# A nanobody against a bacterial toxin

The nanobody covered a patch of its target, a bacterial toxin, made of two adjoining surfaces. One was helical and presented aromatic side chains flanked by charged ones. The other was built from strands and loops, with exposed backbone available for hydrogen bonding. All the structures and binding effects described here were computed, and none was measured.

Target sequence: MSSPEAPRRIALSPRAKQDFIDILRYTGETWGQEQLHAYRNKLDGALQRIARNPSIGNRAPELPETHRLYFAGSHVIVYRAQDSSIALVRILHQRMSLTRHL

Starting nanobody: EVQLVESGGGVVQPGGSLRLSCAASGFTFNRYSMYWYRQAAGIERELIASIDSDGFALYVDSVKGRFTISRDNSENTMYLQMNSLRAEDTGLYYCAAAGPGGGPSPDYWGQGTLVTVSS

Co-folded model of the target and the binder:
Amino acid sequence: MSSPEAPRRIALSPRAKQDFIDILRYTGETWGQEQLHAYRNKLDGALQRIARNPSIGNRAPELPETHRLYFAGSHVIVYRAQDSSIALVRILHQRMSLTRHL
Amino acid sequence: EVQLVESGGGVVQPGGSLRLSCAASGFTFNRYSMYWYRQAAGIERELIASIDSDGFALYVDSVKGRFTISRDNSENTMYLQMNSLRAEDTGLYYCAAAGPGGGPSPDYWGQGTLVTVSS
Repeated sequence: MSSPEAPRRIALSPRAKQDFIDILRYTGETWGQEQLHAYRNKLDGALQRIARNPSIGNRAPELPETHRLYFAGSHVIVYRAQDSSIALVRILHQRMSLTRHL
Repeated sequence: EVQLVESGGGVVQPGGSLRLSCAASGFTFNRYSMYWYRQAAGIERELIASIDSDGFALYVDSVKGRFTISRDNSENTMYLQMNSLRAEDTGLYYCAAAGPGGGPSPDYWGQGTLVTVSS
């Protein structure tokens, strides 16, 4: 059992991993390497906040009870809390998100 | 219905400054990413800056360091502060909005405001 202040481990599903790769590739191609690093840090910060407080995300009626959504600017992170870890299901651009894909 | 209305364009000398505004209505502004595009005569419209709902800004190399995008969610307005303007910045400046669901391009566009940089 992790301590109350220890972040849970983040596990990316294969699709969430591909989402992350696609987001970073687009960011680098569009905005350049310096800003790719900055945006990666923003997304990592969002993941750390989820890891420290898995209840921070919102539930949605269309999703199983264990699933939550965390809005990180232009992207929404879809995840579920597990006993000792956080499972990332998807990282969707706002354009691909809730009303059409979830 | 959704409207995006740009203002603040005009004629300015090289090295000058302008501040563009984009007033938005008809959608939940604080949930959308906002963009500035520009279009020089005879050229495709190009993306130059973006700002997400958290205020995180990104710029293309040609404007980074000279332009600042910002937003005021309480006023449903996005801004572009343009400093150190150059002749190549001349063009029609559009604001655009992208939100949940939809294709690879922005959902909504403004009509544009003209910026002319000339001596």

Residues are numbered sequentially along each chain, not by an antibody scheme. Each mutant was built on the best design so far, the incumbent, and compared with it.

## CDR1 and the flank of CDR2

The substitution p.Ser33Phe replaced a CDR1 serine that hydrogen-bonded to target Ser74. The mutant was predicted to fall far short of the incumbent. It could not be placed reliably on the toxin, probably because a phenyl ring is too bulky to sit so close to the target's loops.

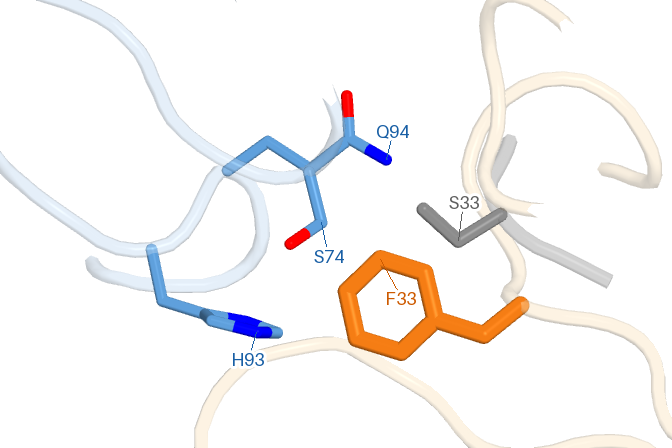
The p.Ser33Phe site with target Ser74, His93 and Gln94, showing the old side chain in gray, the new one in orange and the target's residues in blue. Here and below, any dashes link polar atoms that lie close in one sampled model; the text follows the consensus of the predictions, so the two can differ.

In CDR2, p.Ala57Tyr enlarged a residue that only grazed target Gln35. With it, the modelled binder appeared to bind much less tightly. No dependable complex emerged, and the alanine's slight contact does not explain so large a loss.

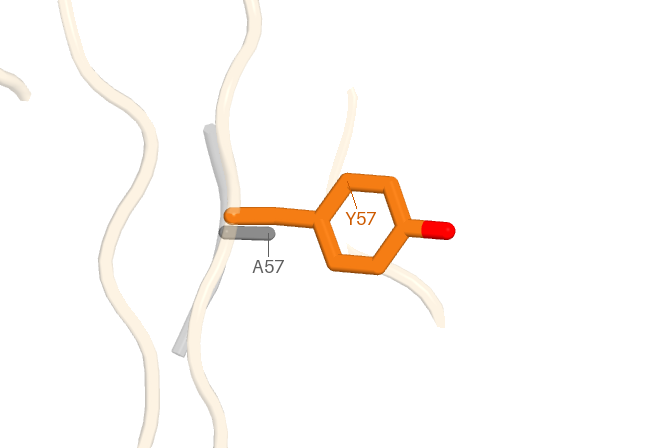
The p.Ala57Tyr site, with no target residue near enough to be drawn.

Back in CDR1, p.Ser33Asp put a carboxylate in place of the hydroxyl bonded to target Ser74. In a word, the prediction was neutral, and the incumbent stayed. The aspartate bonded to target Ser74 and Gln94, and binder Gly99 gained a bond to target Arg95, while binder Asp52 lost its packing against target Ser74. The new bonds may only have repaid the cost of stripping water from a charge.

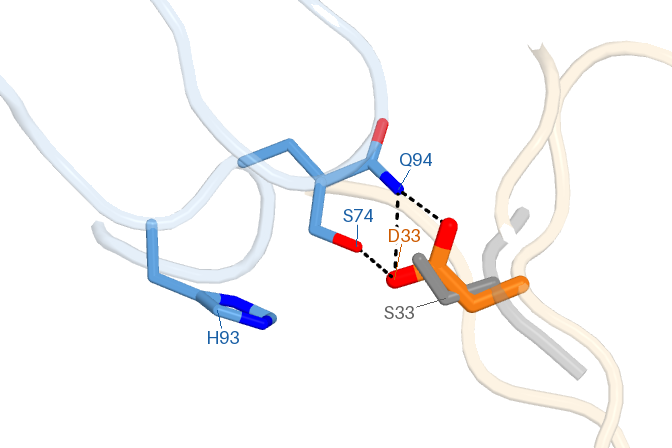
The p.Ser33Asp site beside target Ser74, His93 and Gln94.

## Around target Lys42 and Ser74

One mutant combined p.Asp52Glu, p.Ser53Glu, p.Leu58Val and p.Gly103Lys. Binder Asp52 had formed a salt bridge with target Lys42 and rested against target Gly73 and Ser74. The serine had brushed target Gly73, the leucine had covered target Trp31 and Gln35, and the glycine's backbone had bonded to target Arg95. Together the substitutions seemed to hurt predicted binding badly. There was no trustworthy structure to inspect, and this mutant alone could not apportion the blame.

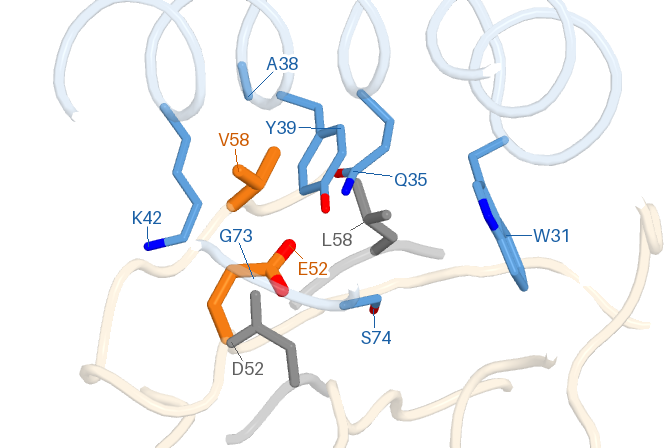
The p.Asp52Glu and p.Leu58Val sites with target Trp31, Gln35, Tyr39, Lys42 and Ser74.

The pair p.Ser33Asp and p.Gly102Lys changed the serine bonded to target Ser74 and a CDR3 glycine that paired, backbone to backbone, with target Arg95. The computed complex was likely about as tight as the incumbent's, and neither substitution was kept. The binder shifted, its Asp33 bonding to target Ser74 and His93 while its Lys102 found no lasting partner. Binder Pro100 settled against target Arg95, perhaps offsetting the lost bond.

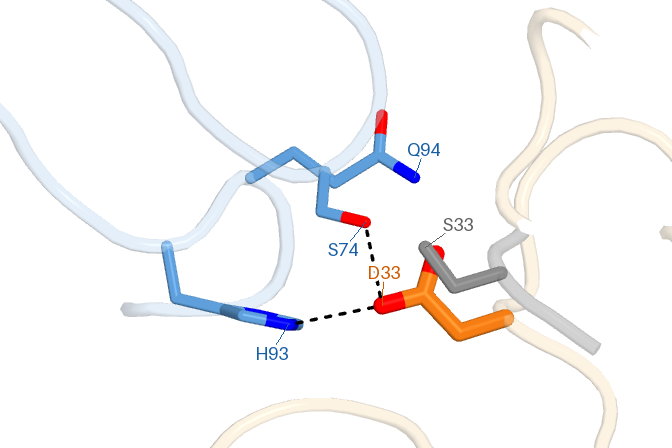
The p.Ser33Asp site in the double mutant, with target Ser74, His93 and Gln94.

On its own, p.Asp52Glu added a methylene to the side chain that bridged to target Lys42 and lay against target Gly73 and Ser74. With it in place, the binder was predicted to trail the incumbent by a wide margin, and had no well-defined position on the toxin. Since the charge was unchanged, reach and shape presumably mattered. This substitution could by itself account for the loss in the earlier quadruple mutant.

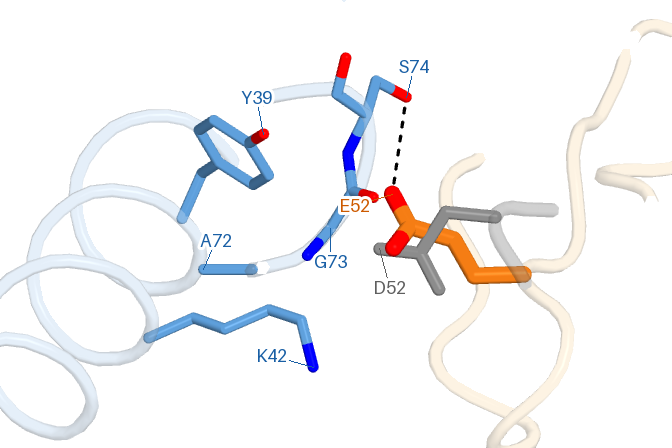
The p.Asp52Glu site with target Tyr39, Lys42, Gly73 and Ser74.

## The helical face and its neighbours

The substitutions p.Tyr35Phe and p.Leu58Trp removed the hydroxyl from a tyrosine that skimmed target His93 and enlarged the leucine lying on target Trp31 and Gln35. The mutant was predicted to perform far below the incumbent, and yielded no credible complex. An indole crowding the helical face is a plausible cause, but the missing hydroxyl could also have contributed.

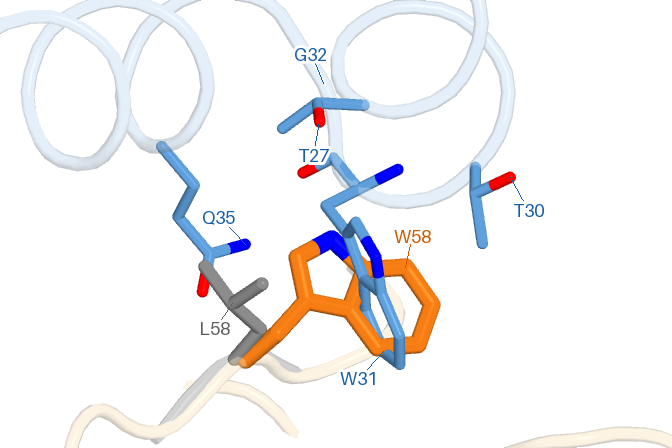
The p.Leu58Trp site, laid onto the earlier design's pose, with target Thr27, Thr30, Trp31 and Gln35.

Next, p.Arg31Gln and p.Phe56Met replaced an arginine resting on target Phe71 and a ring seated against target Ala38, Tyr39 and Lys42. With both, the modelled binder appeared to bind about as tightly, so the incumbent stood. The methionine reached the same residues as the ring, suggesting that a flexible hydrophobic chain could serve there. The glutamine made no persistent contact, and binder Asp52 and Asp54 lost contacts with target Ser74 and Gly73, respectively.

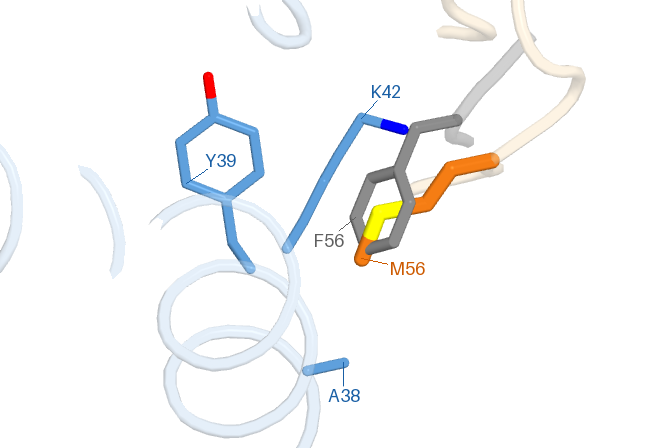
The p.Phe56Met site with target Ala38, Tyr39 and Lys42.

## The base of CDR3

The substitution p.Ala98Gly removed a methyl group that leaned on target Arg95. Put in one word, the prediction was better, and this mutant became the incumbent. The glycine scarcely reached target Arg95, but the backbone of binder Ser33 gained a hydrogen bond to target Gln94. Binder Asp52 and Asp54 again gave up their contacts with target Ser74 and Gly73. My reading is that a smaller, more flexible residue let the binder's loops settle differently around target Gln94.

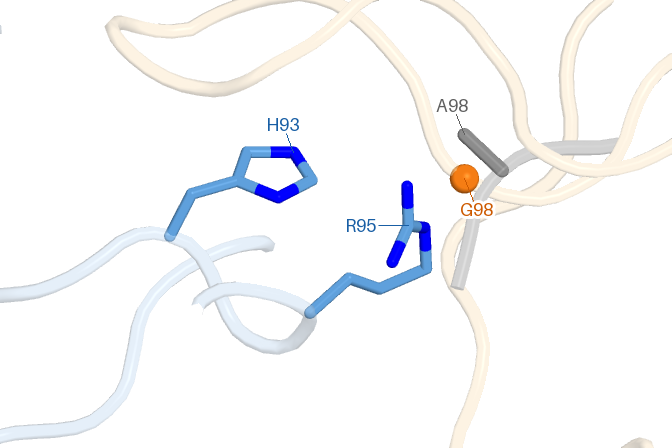
The p.Ala98Gly site with target His93 and Arg95.

At the same position, p.Gly98Arg put a long cation where the glycine had only grazed target Arg95. This seemed to damage predicted binding severely, leaving no reliable arrangement of the two proteins. The order of glycine, alanine and then arginine suggests limited room, and repulsion from target Arg95 may have added to the penalty.

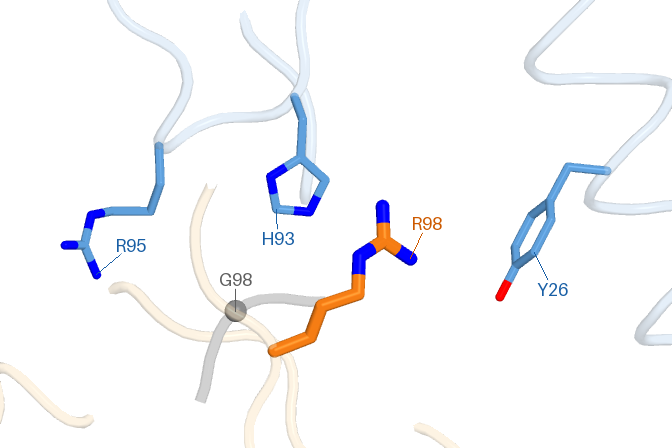
The p.Gly98Arg site with target Tyr26, His93 and Arg95.

## Where CDR1 meets CDR2

The pair p.Ser33Ala and p.Asp52Met made two polar positions nonpolar. In the incumbent, the serine bonded to target Ser74 and Gln94, while the aspartate bridged to target Lys42 and touched target Gly73. The resulting complex was predicted to be much looser. Its geometry was too uncertain to read, and either substitution might have been responsible.

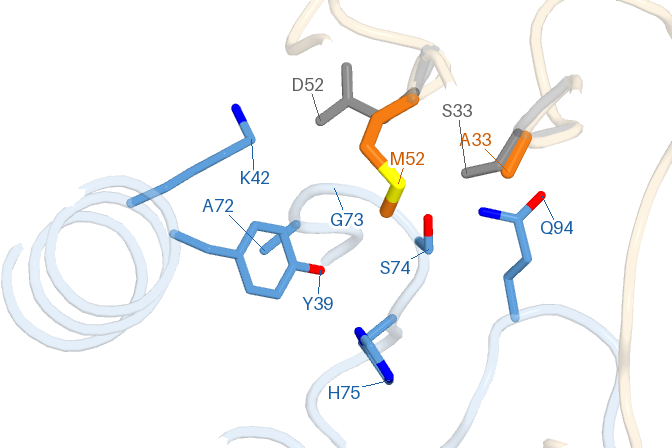
The p.Ser33Ala and p.Asp52Met sites, laid onto the earlier design's pose, with target Lys42, Gly73, Ser74 and Gln94.

Alone, p.Asp52Met removed the carboxylate facing target Lys42. With it in place, the binder was expected to underperform the incumbent greatly, and again found no convincing seat. The methionine was therefore enough to explain the preceding loss. As glutamate had also fared badly, this position appeared to need both a negative charge and a short reach.

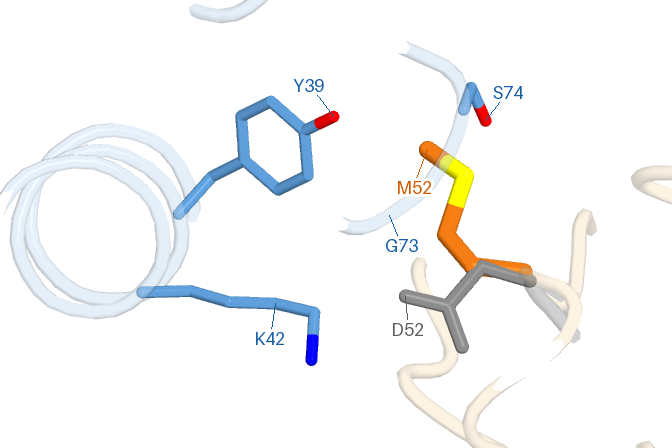
The p.Asp52Met site, laid onto the earlier design's pose, with target Tyr39, Lys42, Gly73 and Ser74.

## CDR2 and the CDR3 glycines

The substitutions p.Tyr59Lys and p.Gly103Ile changed a tyrosine whose backbone bonded to target Gln35 and a glycine that now lay lightly against target His93 and Met96. The mutant was computed to do far worse than the incumbent, with no interpretable interface. The old contacts do not say why, although a branched isoleucine could restrict a loop conformation open to glycine.

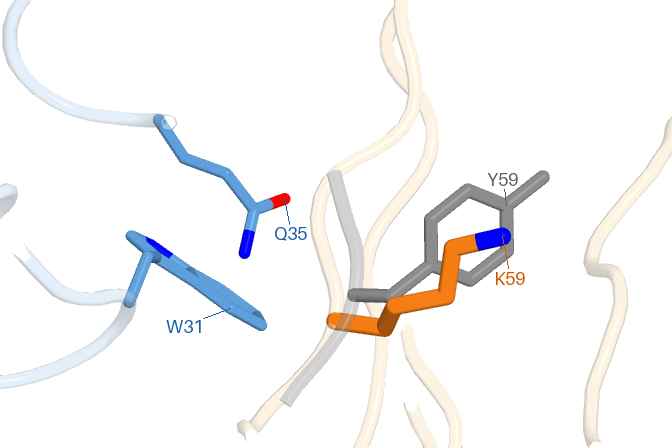
The p.Tyr59Lys site with target Trp31 and Gln35.

Another mutant carried p.Arg31Tyr, p.Asp54Thr, p.Gly101Asn and p.Gly103Asn. In the incumbent, the arginine brushed target Gln94 and the aspartate bridged to target Lys42. Binder Gly101 bonded through its backbone to target His75, and binder Gly103 skimmed target His93 and Met96. With these substitutions, the modelled binder appeared to bind less tightly.

The new tyrosine's backbone bonded to target Gln94, binder Pro104 met target Tyr26, and binder Asp52 regained target Ser74. However, the threonine offered target Lys42 only a hydrogen bond, and both asparagines made marginal contacts. Losing the salt bridge or the glycines' flexibility may have outweighed the gains.

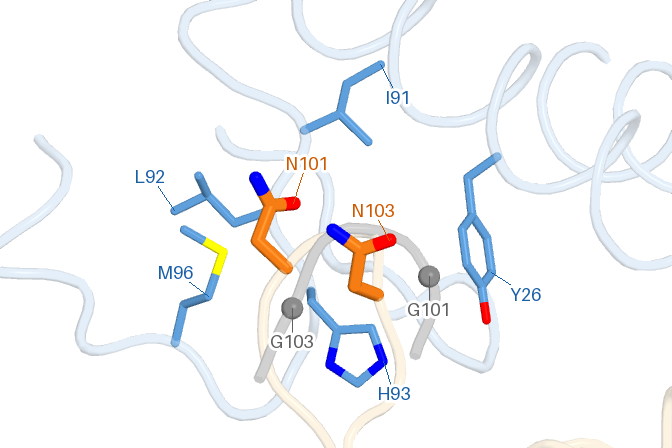
The p.Gly101Asn and p.Gly103Asn sites, with the old binder laid onto the new pose, near target Tyr26, His93 and Met96.

## Binder position 33 and the CDR2 acids

The pair p.Ser33Gln and p.Asp52Glu lengthened both the residue bonded to target Ser74 and Gln94 and the acid held between target Lys42 and Gly73. The one-word prediction was worse, and by a large margin. No stable placement was found. Because p.Asp52Glu had already been damaging alone, the result said little about the glutamine.

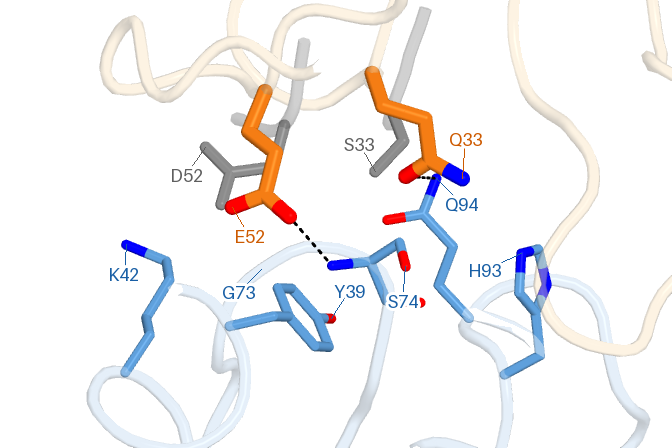
The p.Ser33Gln and p.Asp52Glu sites with target Lys42, Gly73, Ser74, His93 and Gln94.

The pair p.Ser33Ala and p.Asp54Glu removed the hydroxyl bonded to target Ser74 and Gln94 and lengthened the other acid bridging to target Lys42. This seemed to help predicted binding, and both joined p.Ala98Gly in the incumbent. The alanine nestled against target Ser74 and retained the backbone bond to target Gln94, while the glutamate preserved the salt bridge. Neither can be credited alone, but the hydroxyl was apparently dispensable, and binder position 54 accepted a length that position 52 had not.

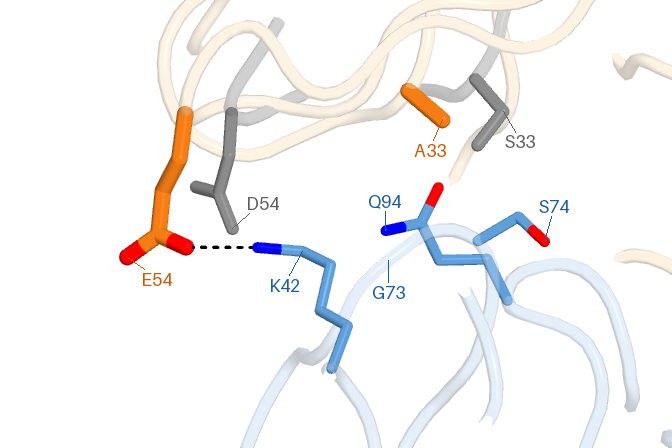
The p.Ser33Ala and p.Asp54Glu sites with target Lys42, Gly73, Ser74 and Gln94.

## CDR3 and the toxin's C-terminal segment

The substitutions p.Ala57Thr, p.Pro100Ser, p.Pro104Arg and p.Pro106Tyr came together. Binder Ala57, Pro100 and Pro104 had made only glancing contact with target Gln35, Gln94 and Arg95, respectively, and binder Pro106 had no regular partner. The modelled complex was likely tighter than the incumbent's, and all four were kept.

The binder shifted on the toxin. Its Ser100 hydrogen-bonded to the backbone of target His93, Gln94 and Met96 and lay against target Gln94 and Leu98. Its Tyr106 stretched along target Arg95, Met96 and Ser97, with a backbone bond to that arginine, and its unchanged Tyr35 now engaged target Ser74 and Arg95. Binder Thr57 still only grazed the target, and binder Arg104 made no lasting contact. Proline constrains the backbone and cannot donate a hydrogen bond, so replacing the prolines may have let CDR3 fit this segment, though no substitution was tested separately.

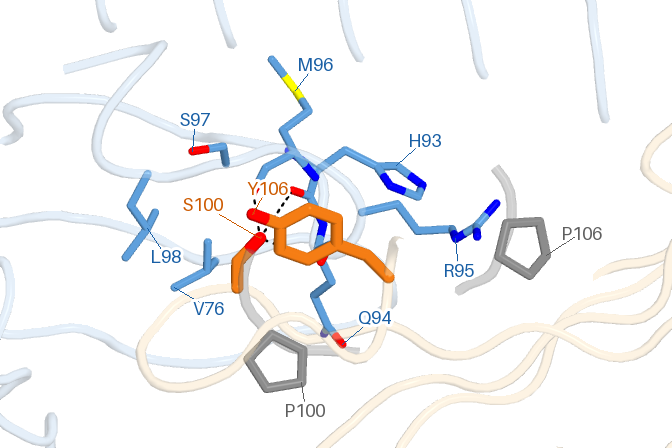
The p.Pro100Ser and p.Pro106Tyr sites with target His93, Gln94, Arg95, Met96, Ser97 and Leu98.

## The whole interface

That mutant was the best overall, and was predicted to bind far better than the starting nanobody. It carried p.Ser33Ala, p.Asp54Glu, p.Ala57Thr, p.Ala98Gly, p.Pro100Ser, p.Pro104Arg and p.Pro106Tyr.

Final nanobody: EVQLVESGGGVVQPGGSLRLSCAASGFTFNRYAMYWYRQAAGIERELIASIDSEGFTLYVDSVKGRFTISRDNSENTMYLQMNSLRAEDTGLYYCAAGGSGGGRSYDYWGQGTLVTVSS

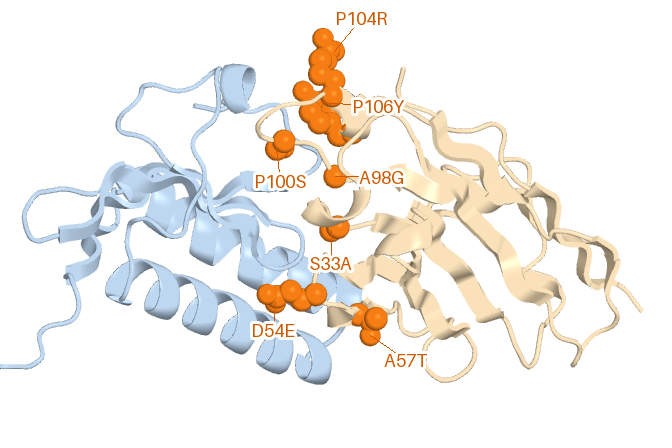
The whole final complex, with the target in pale blue, the binder in pale orange and the side chains that differ from the start as orange spheres.

On the helical face, the predictions favored a largely hydrophobic cover. Binder Leu47, Ser50, Leu58 and Val60 surrounded target Trp31, with binder Lys64 bridging to target Glu34 nearby. Phenylalanine at binder position 56, or apparently methionine, suited target Ala38 and Tyr39. Target Lys42 was best met by paired acids, with aspartate at binder position 52 and either aspartate or glutamate at 54.

Against the target's loops, the predictions favored small residues, such as alanine, serine or aspartate at binder position 33 and glycine at 98. The best design read the backbone of target His93 to Met96 with a short hydroxyl side chain at position 100, and gathered its own Tyr35, Tyr37, Tyr106 and Trp109 around target Arg95. The changes to avoid were bulky residues at binder positions 33, 57 and 98, and a longer or uncharged side chain at 52. Replacing binder Leu58 or Gly103 also always accompanied a predicted loss, although neither was changed alone.